Changes to a minibinder against a Mycolicibacterium DUF86 protein

The binder covers a mostly helical surface of its target, a DUF86 domain-containing protein from Mycolicibacterium, where histidines and aliphatic side chains lie between charged residues and beside a loop. Nothing here is measured: every structure and outcome is a computed prediction.

Target sequence: MGLNSVQRERICGHLEFGVSRLRDLKASDVPSRAALENVDVLDAVLMKLQGAGESLHGVERAVNPKRKEDSKDPHYLDVRYPSEHWKGARHLRNIISHGYVTVDNDIVWDVIQNHVDGLIADMIAVIRDLSP

Starting binder, 79 residues: YREVRAILDSGASTREGQRALRRYRRRFKRSIRDMRRIIREIKNDPESRSNPFLQLALRAARYYKRKFQETLREVERAL

In silico complex, binder last:
Amino acid sequence: MGLNSVQRERICGHLEFGVSRLRDLKASDVPSRAALENVDVLDAVLMKLQGAGESLHGVERAVNPKRKEDSKDPHYLDVRYPSEHWKGARHLRNIISHGYVTVDNDIVWDVIQNHVDGLIADMIAVIRDLSP
Amino acid sequence: YREVRAILDSGASTREGQRALRRYRRRFKRSIRDMRRIIREIKNDPESRSNPFLQLALRAARYYKRKFQETLREVERAL
């Protein structure tokens, strides 16, 4: 029941894309919570966070192409590579996808400050484990 | 969203403004349902109490549900 080499390559590709989005967010170096009041800055941050969450969804589809968005089945990442960051990232992607009238900048700032680095590290760890 | 704000601010009396507001009403109702589902999923997850990221996502879903409800009321008043 293990992954074949095509699945491993797809998973790594999705995760590399997600890492790239999150590294771009870190490189933009949002200087303060107040910077998020600029709608262009905020939209860019949200797009990168959403992209990272899309990468996690892509991993799950690479494992099971028939997986439905609302499936209650265990996620591959949660079972094989447990991390405190996966579920929150997936929920944020779903929340952000609704595209919004206004945003609580404290929440976005908290994600940037407290969860992006750990998410990157855990994504990289999976890539390394799956790569030859 | 920016389109909704523009319609509400500059007058929704046109036929096109009214049609757009009806589309956004349906969209906001779907979004509210989805936020309720996300809130329920997080609250029912045994990990959520000890997972700061899940608590943050819960705050986010509650915040967005409230903002959608507020905007929906504005849209409905303009219809």

At the outset, the binder's second helix runs along target His91, Asn94, Ile95 and His98. Its third helix reaches from target His85 and His115 to the loop around Tyr100, and the binder's connecting loop meets target Glu84 and Lys87. All changes are in the binder, each design building on the running best.

1. Once p.Ile38Trp + p.Tyr64Phe is made, the predicted interaction is severely undermined, and the starting binder stays. Ile38 originally lies against target His91, Asn94 and Ile95, and Tyr64 against target Ile95, Tyr100 and Val103. The variant cannot be placed reliably, so its contacts are unknown. Tryptophan adds considerable bulk and phenylalanine removes a hydroxyl; either could be responsible.

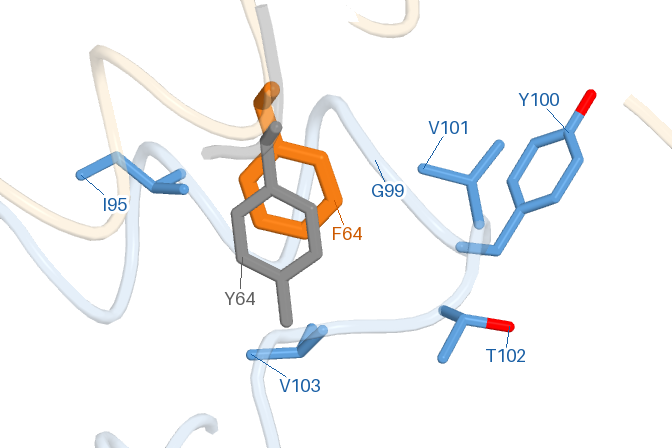
Binder p.Tyr64Phe near target Ile95, Tyr100 and Val103, with the old side chain gray, the new one orange and target residues blue. Dashes in these pictures mark polar contacts in a single prediction; the text counts only contacts that most of the models share.

2. The model says p.Phe53Ser + p.Ala60Leu strengthens the interface, and this becomes the running best. Leu60 keeps alanine's contact with target Ile107 and also reaches Ile95, while binder Tyr64 picks up target Ile96. Ser53 gives up most of phenylalanine's contacts, retaining target His115 and hydrogen bonding to the Glu84 backbone. A larger hydrophobe spanning the isoleucines is a plausible source of the gain, though the changes are not separated.

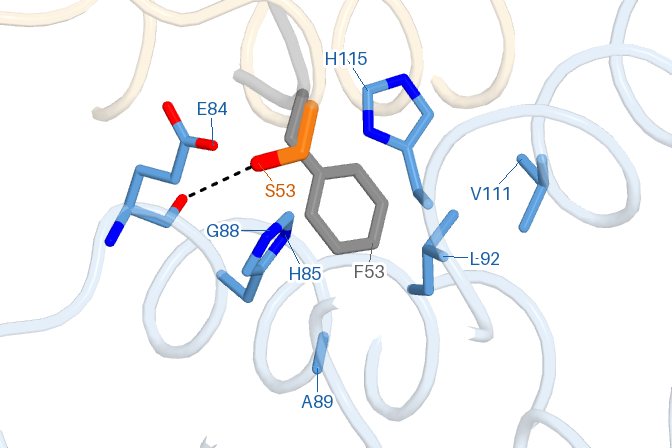
Binder p.Phe53Ser beside target Glu84, His85, Gly88 and His115.

3. With p.Glu41Leu + p.Leu56Gln, the running best is expected to be roughly matched, so it stays. Leu41 rests against target His91, which glutamate only grazes. Gln56 loosens leucine's contact with target Asp110, Val111 and His115, and binder Ser53 loses its hydrogen bond. The effects may cancel, or both may be small.

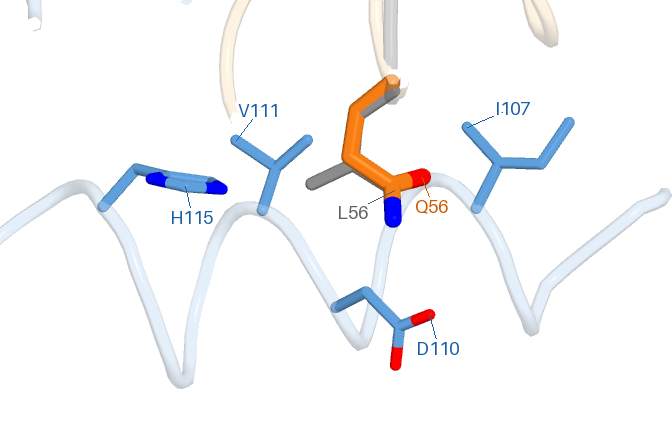
Binder p.Leu56Gln near target Ile107, Asp110, Val111 and His115.

4. For predicted binding, p.Pro52His + p.Ala57Arg + p.Tyr64Gly is very harmful and is dropped. No dependable arrangement of the complex emerges. Glycine removes the ring that meets target Ile95, Ile96 and Val103. Arginine brings a long, charged chain where Ala57 sits just off target Gly88, Leu92 and Ile95. Both look costly, although Pro52, which merely brushes target His115, changes too.

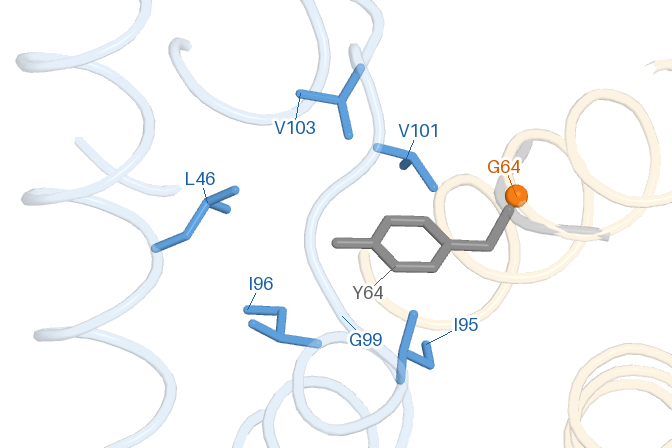
Binder p.Tyr64Gly, laid onto the earlier design's pose, near target Ile95, Ile96 and Val103.

5. The p.Asp45Glu + p.Tyr64Leu variant models as a much weaker binder and is set aside. Glu45 preserves the salt bridge to target Lys87, whereas Leu64 trades target Ile95, Ile96 and Val103 for Tyr100. Binder Ser31 also lets go of target His98, and binder Arg59 loses a salt bridge to target Asp110. Position 64 is the likelier cause, suggesting that hydrophobicity alone cannot replace tyrosine's shape and reach.

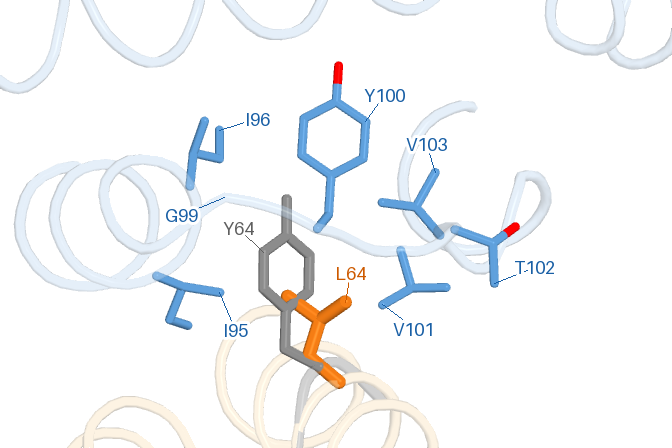
Binder p.Tyr64Leu among target Ile95, Ile96, Tyr100 and Val103.

6. Once p.Ile42Thr + p.Leu60Gly is made, the modelled interaction deteriorates sharply, leaving the binder's position uncertain and the running best unchanged. Threonine offers less hydrophobic surface where Ile42 meets target His91. Glycine removes the side chain spanning target Ile95 and Ile107, and tends to destabilize helices as well. Either change could contribute.

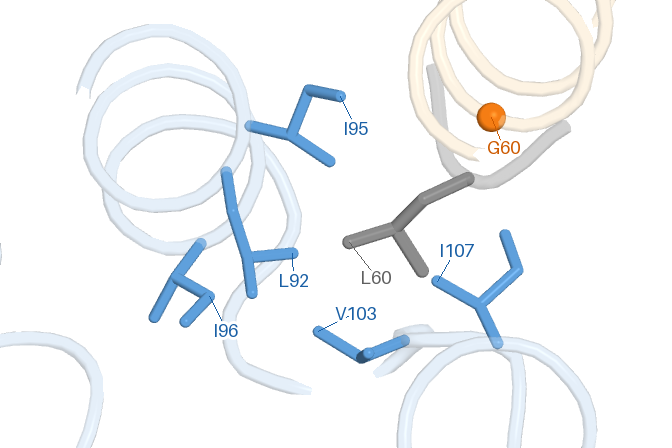
Binder p.Leu60Gly near target Leu92, Ile95 and Ile107.

7. The model says p.Ile38Leu + p.Leu60Lys greatly weakens the interface, and neither change is kept. Again there is no trustworthy complex to inspect. Lysine would put a charge between target Ile95 and Ile107, probably an expensive place to bury one. Leucine branches differently from Ile38, however, and may also fit poorly against target His91, Asn94 and Ile95.

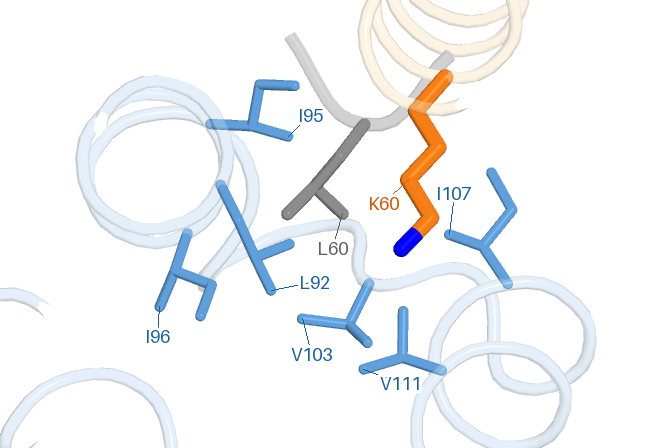
Binder p.Leu60Lys near target Ile95, Val103, Ile107 and Val111.

8. With p.Tyr1Phe + p.Glu47Thr + p.Ala61Val, the running best is predicted to be about equalled, and it is retained. Residue 1 shifts from target Tyr100 to Val101, and Val61 touches target Ile95 as alanine does, although binder Met35 loses that contact. Thr47 abandons the salt bridge to target Lys87. That pairing appears dispensable here, perhaps because binder Asp45 still supplies a counter-charge.

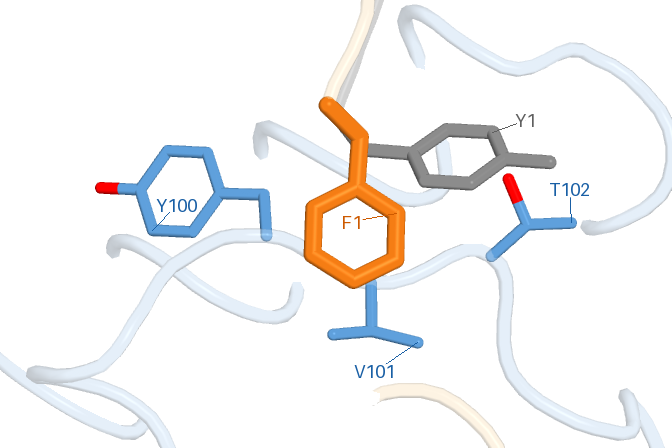
Binder p.Tyr1Phe beside target Tyr100, Val101 and Thr102.

9. For binding, p.Glu47Phe + p.Lys67Asp is computed to be strongly detrimental and is discarded. Phe47 loses the bridge to target Lys87, but so does the tolerated threonine in design 8. Asp67 meets target Val101, where lysine has no lasting contact, while binder Ile38 loses target Asn94 and binder Tyr64 loses target Ile96. A carboxylate beside valine may be unfavorable, but the contacts do not fully explain so large a drop.

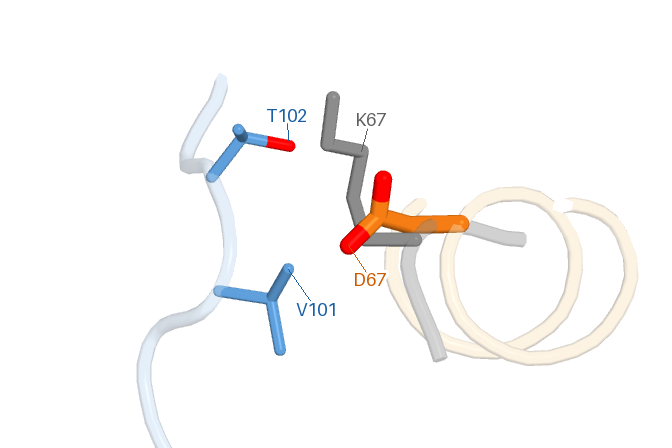
Binder p.Lys67Asp beside target Val101 and Thr102.

10. The p.Pro52Lys + p.Ser53Phe variant models as a stronger binder and becomes the running best. Lys52, like proline, only skims target His115. The restored Phe53 gives up serine's hydrogen bond to the target Glu84 backbone but nestles among target His85, Gly88, Ala89, Leu92, Val111 and His115. Small glycine and alanine residues leave room for a ring, which probably accounts for the improvement. If so, design 2 owes its gain to Leu60.

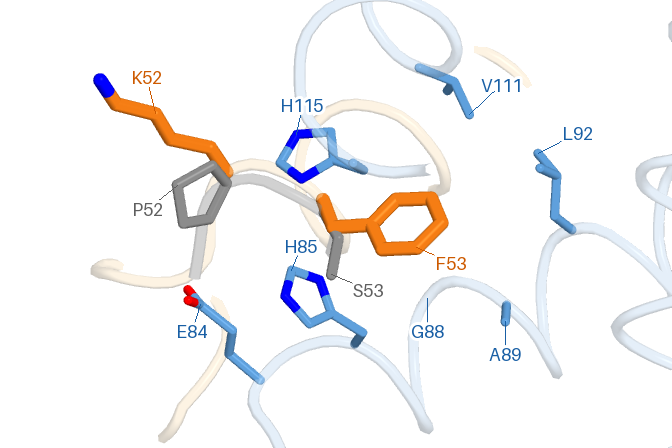
Binder p.Pro52Lys + p.Ser53Phe near target His85, Gly88, Ala89, Leu92 and His115.

11. Once p.Asp34Leu + p.Ala61Val is made, the predicted interaction is badly undermined, and the pair is dropped. Leu34 still touches target His98 but cannot make aspartate's hydrogen bond to it. Binder Ser31 loses close packing with that histidine, and binder Met35 loses target Ile95. Val61 keeps its contact with target Ile95 and is tolerated in design 8, so suspicion falls on the missing polar partner for His98.

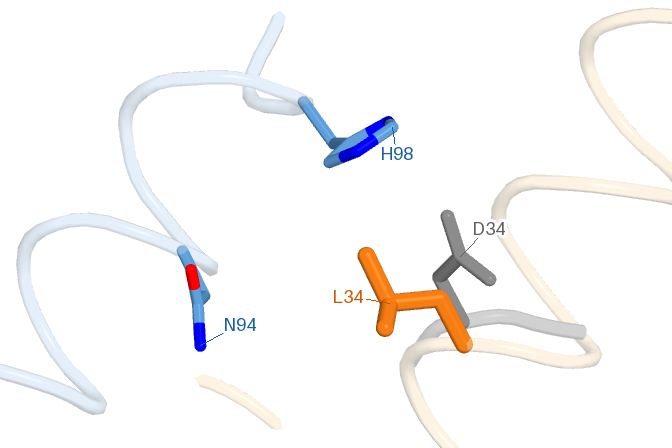
Binder p.Asp34Leu beside target Asn94 and His98.

12. The model says p.Asn51Lys + p.Leu56His weakens the interface, so the running best stands. Lys51 lies against target Glu84 without asparagine's hydrogen bond to its backbone. His56 loses target Ile107 but hydrogen bonds to His115, and binder Arg59 regains its bridge to target Asp110. Since glutamine is tolerated at 56, the lost backbone bond may matter more, although histidine could simply fit poorly.

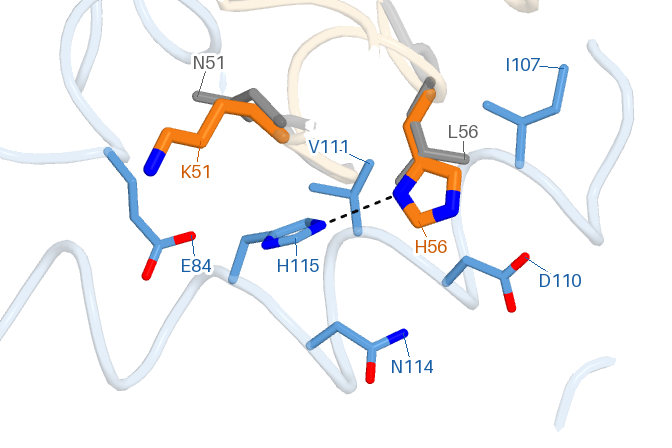
Binder p.Asn51Lys + p.Leu56His near target Glu84, Asp110, Val111 and His115.

13. With p.Gly17Ala + p.Phe28Leu + p.Thr71Met, the running best is predicted to be outperformed, and all three changes are carried forward. None of these positions contacts the target consistently, before or after, yet binder Tyr64 and Phe68 now reach target Val101. The effect is presumably indirect: alanine and methionine suit helices better than glycine and threonine, and the binder's own packing may adjust. No single change can be credited.

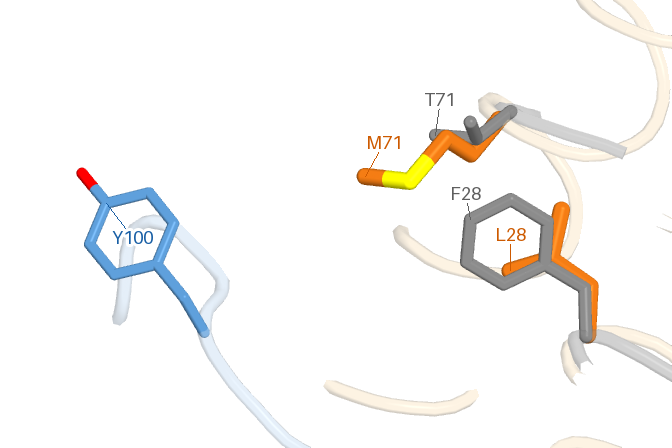
Binder p.Phe28Leu + p.Thr71Met, shown with target Tyr100.

14. For predicted binding, p.Leu56Arg + p.Lys67Gln is essentially inconsequential and is not adopted. Arg56 exchanges leucine's contacts with target Ile107 and Val111 for a salt bridge to Asp110, a hydrogen bond to His115 and contact with Asn114. Gln67 touches target Val101, as lysine now does, while binder Ile38 loses target His91. The polar gains may just repay the lost packing.

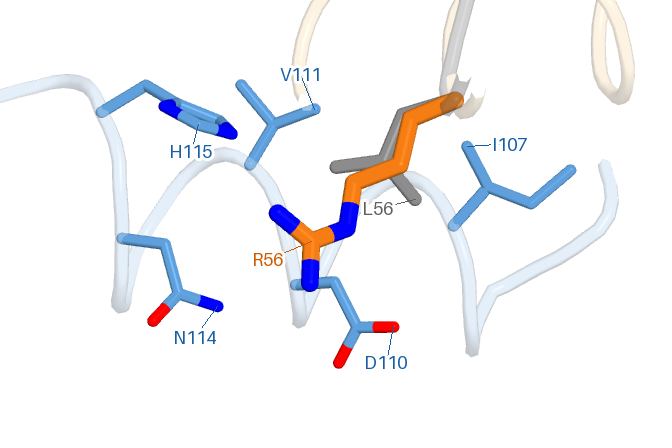
Binder p.Leu56Arg near target Ile107, Asp110, Asn114 and His115.

15. The p.Arg27Gln + p.Leu56Arg variant looks no different as a binder in the model, and the running best remains. Neither residue at 27 engages the target. Arg56 again bonds to target Asp110 and His115, this time keeping Val111 while losing Ile107. This mixed patch seems to accept either leucine's packing or arginine's polar bonds.

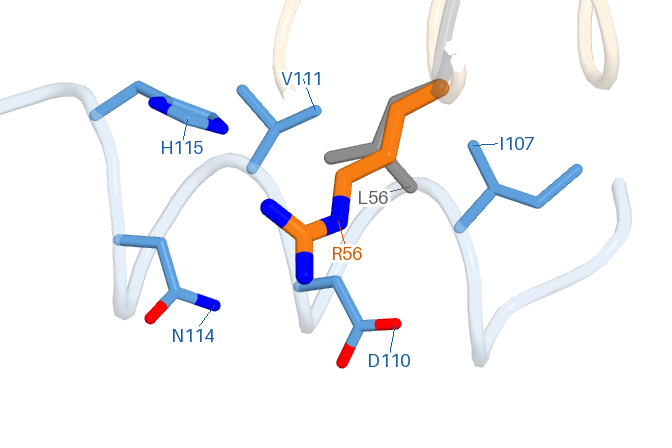
Binder p.Leu56Arg beside target Asp110, Val111 and His115.

16. Once p.Arg5Lys + p.Lys67Gln is made, the modelled interaction is preserved at about the same level, and the changes are not kept. Position 5 stays clear of the target. Gln67 swaps contact with target Val101 for a hydrogen bond to Thr102, while binder Tyr63 loses its bond to that threonine's backbone. The contacts along this loop seem to rearrange without net benefit.

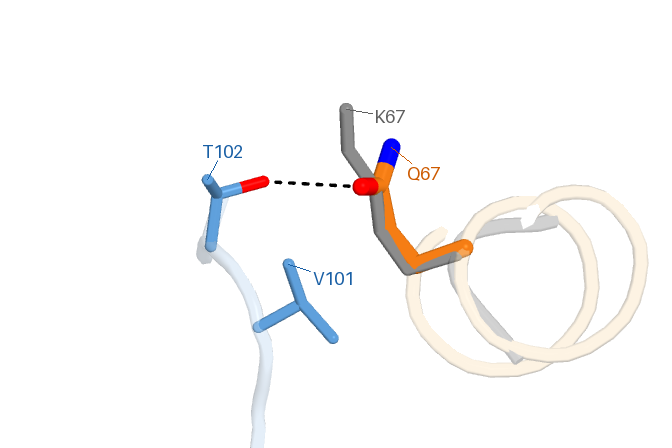
Binder p.Lys67Gln beside target Val101 and Thr102.

17. The model says p.Ile38Leu + p.Asp45Tyr + p.Tyr64Trp drastically weakens the interface, and the running best is unchanged. The binder has no reliable placement. Tyrosine removes the charge that Asp45 presents to target Lys87, and tryptophan may be too large where Tyr64 meets target Ile95, Ile96, Val101 and Val103. Leu38, against target Ile95, also features in design 7, so the blame cannot be assigned.

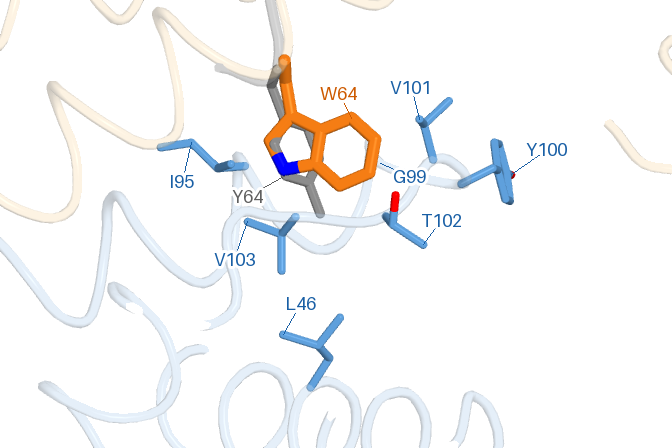
Binder p.Tyr64Trp near target Ile95, Tyr100, Val101 and Val103.

The best overall is design 13, which has a confidently modelled interface and is predicted to bind far better than the start. It carries p.Gly17Ala + p.Phe28Leu + p.Pro52Lys + p.Ala60Leu + p.Thr71Met, with Phe53 changed and then restored.

Final binder: YREVRAILDSGASTREAQRALRRYRRRLKRSIRDMRRIIREIKNDPESRSNKFLQLALRLARYYKRKFQEMLREVERAL

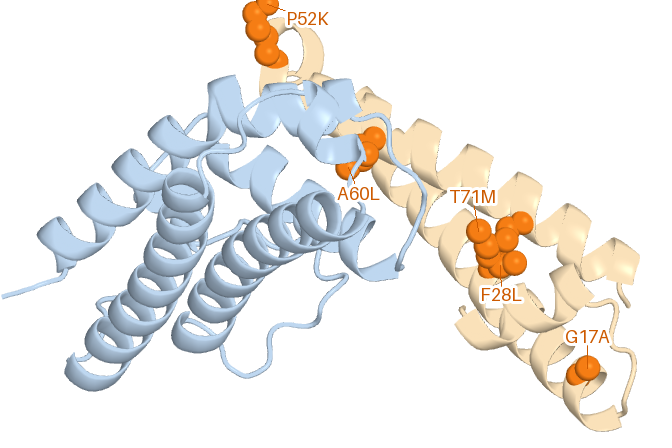
The whole final complex, with the target pale blue, the binder pale orange and side chains that differ from the start as orange spheres.

For this target, the predictions favor a closely fitted hydrophobic center: binder Leu60 spanning target Ile95 and Ile107, Phe53 over target Gly88 and Ala89, Tyr64 against target Ile95, Ile96 and Val103, and Ile38 along target His91 and Ile95. Every design replacing Ile38 or Tyr64 fares much worse, though always with other changes present.

Around that center, they favor hydrogen-bonding partners for target His98 (binder Ser31 and Asp34) and the target Glu84 backbone (binder Asn51), and an acid at binder 45 facing target Lys87. Binder position 56 accepts leucine, glutamine or arginine, and 67 accepts lysine or glutamine. Helix-friendly residues away from the interface may also help. The predictions argue against glycine or lysine at binder 60, leucine at 34, and pairing phenylalanine at 47 with aspartate at 67, and they do not reliably reward extra polar bonds at the rim.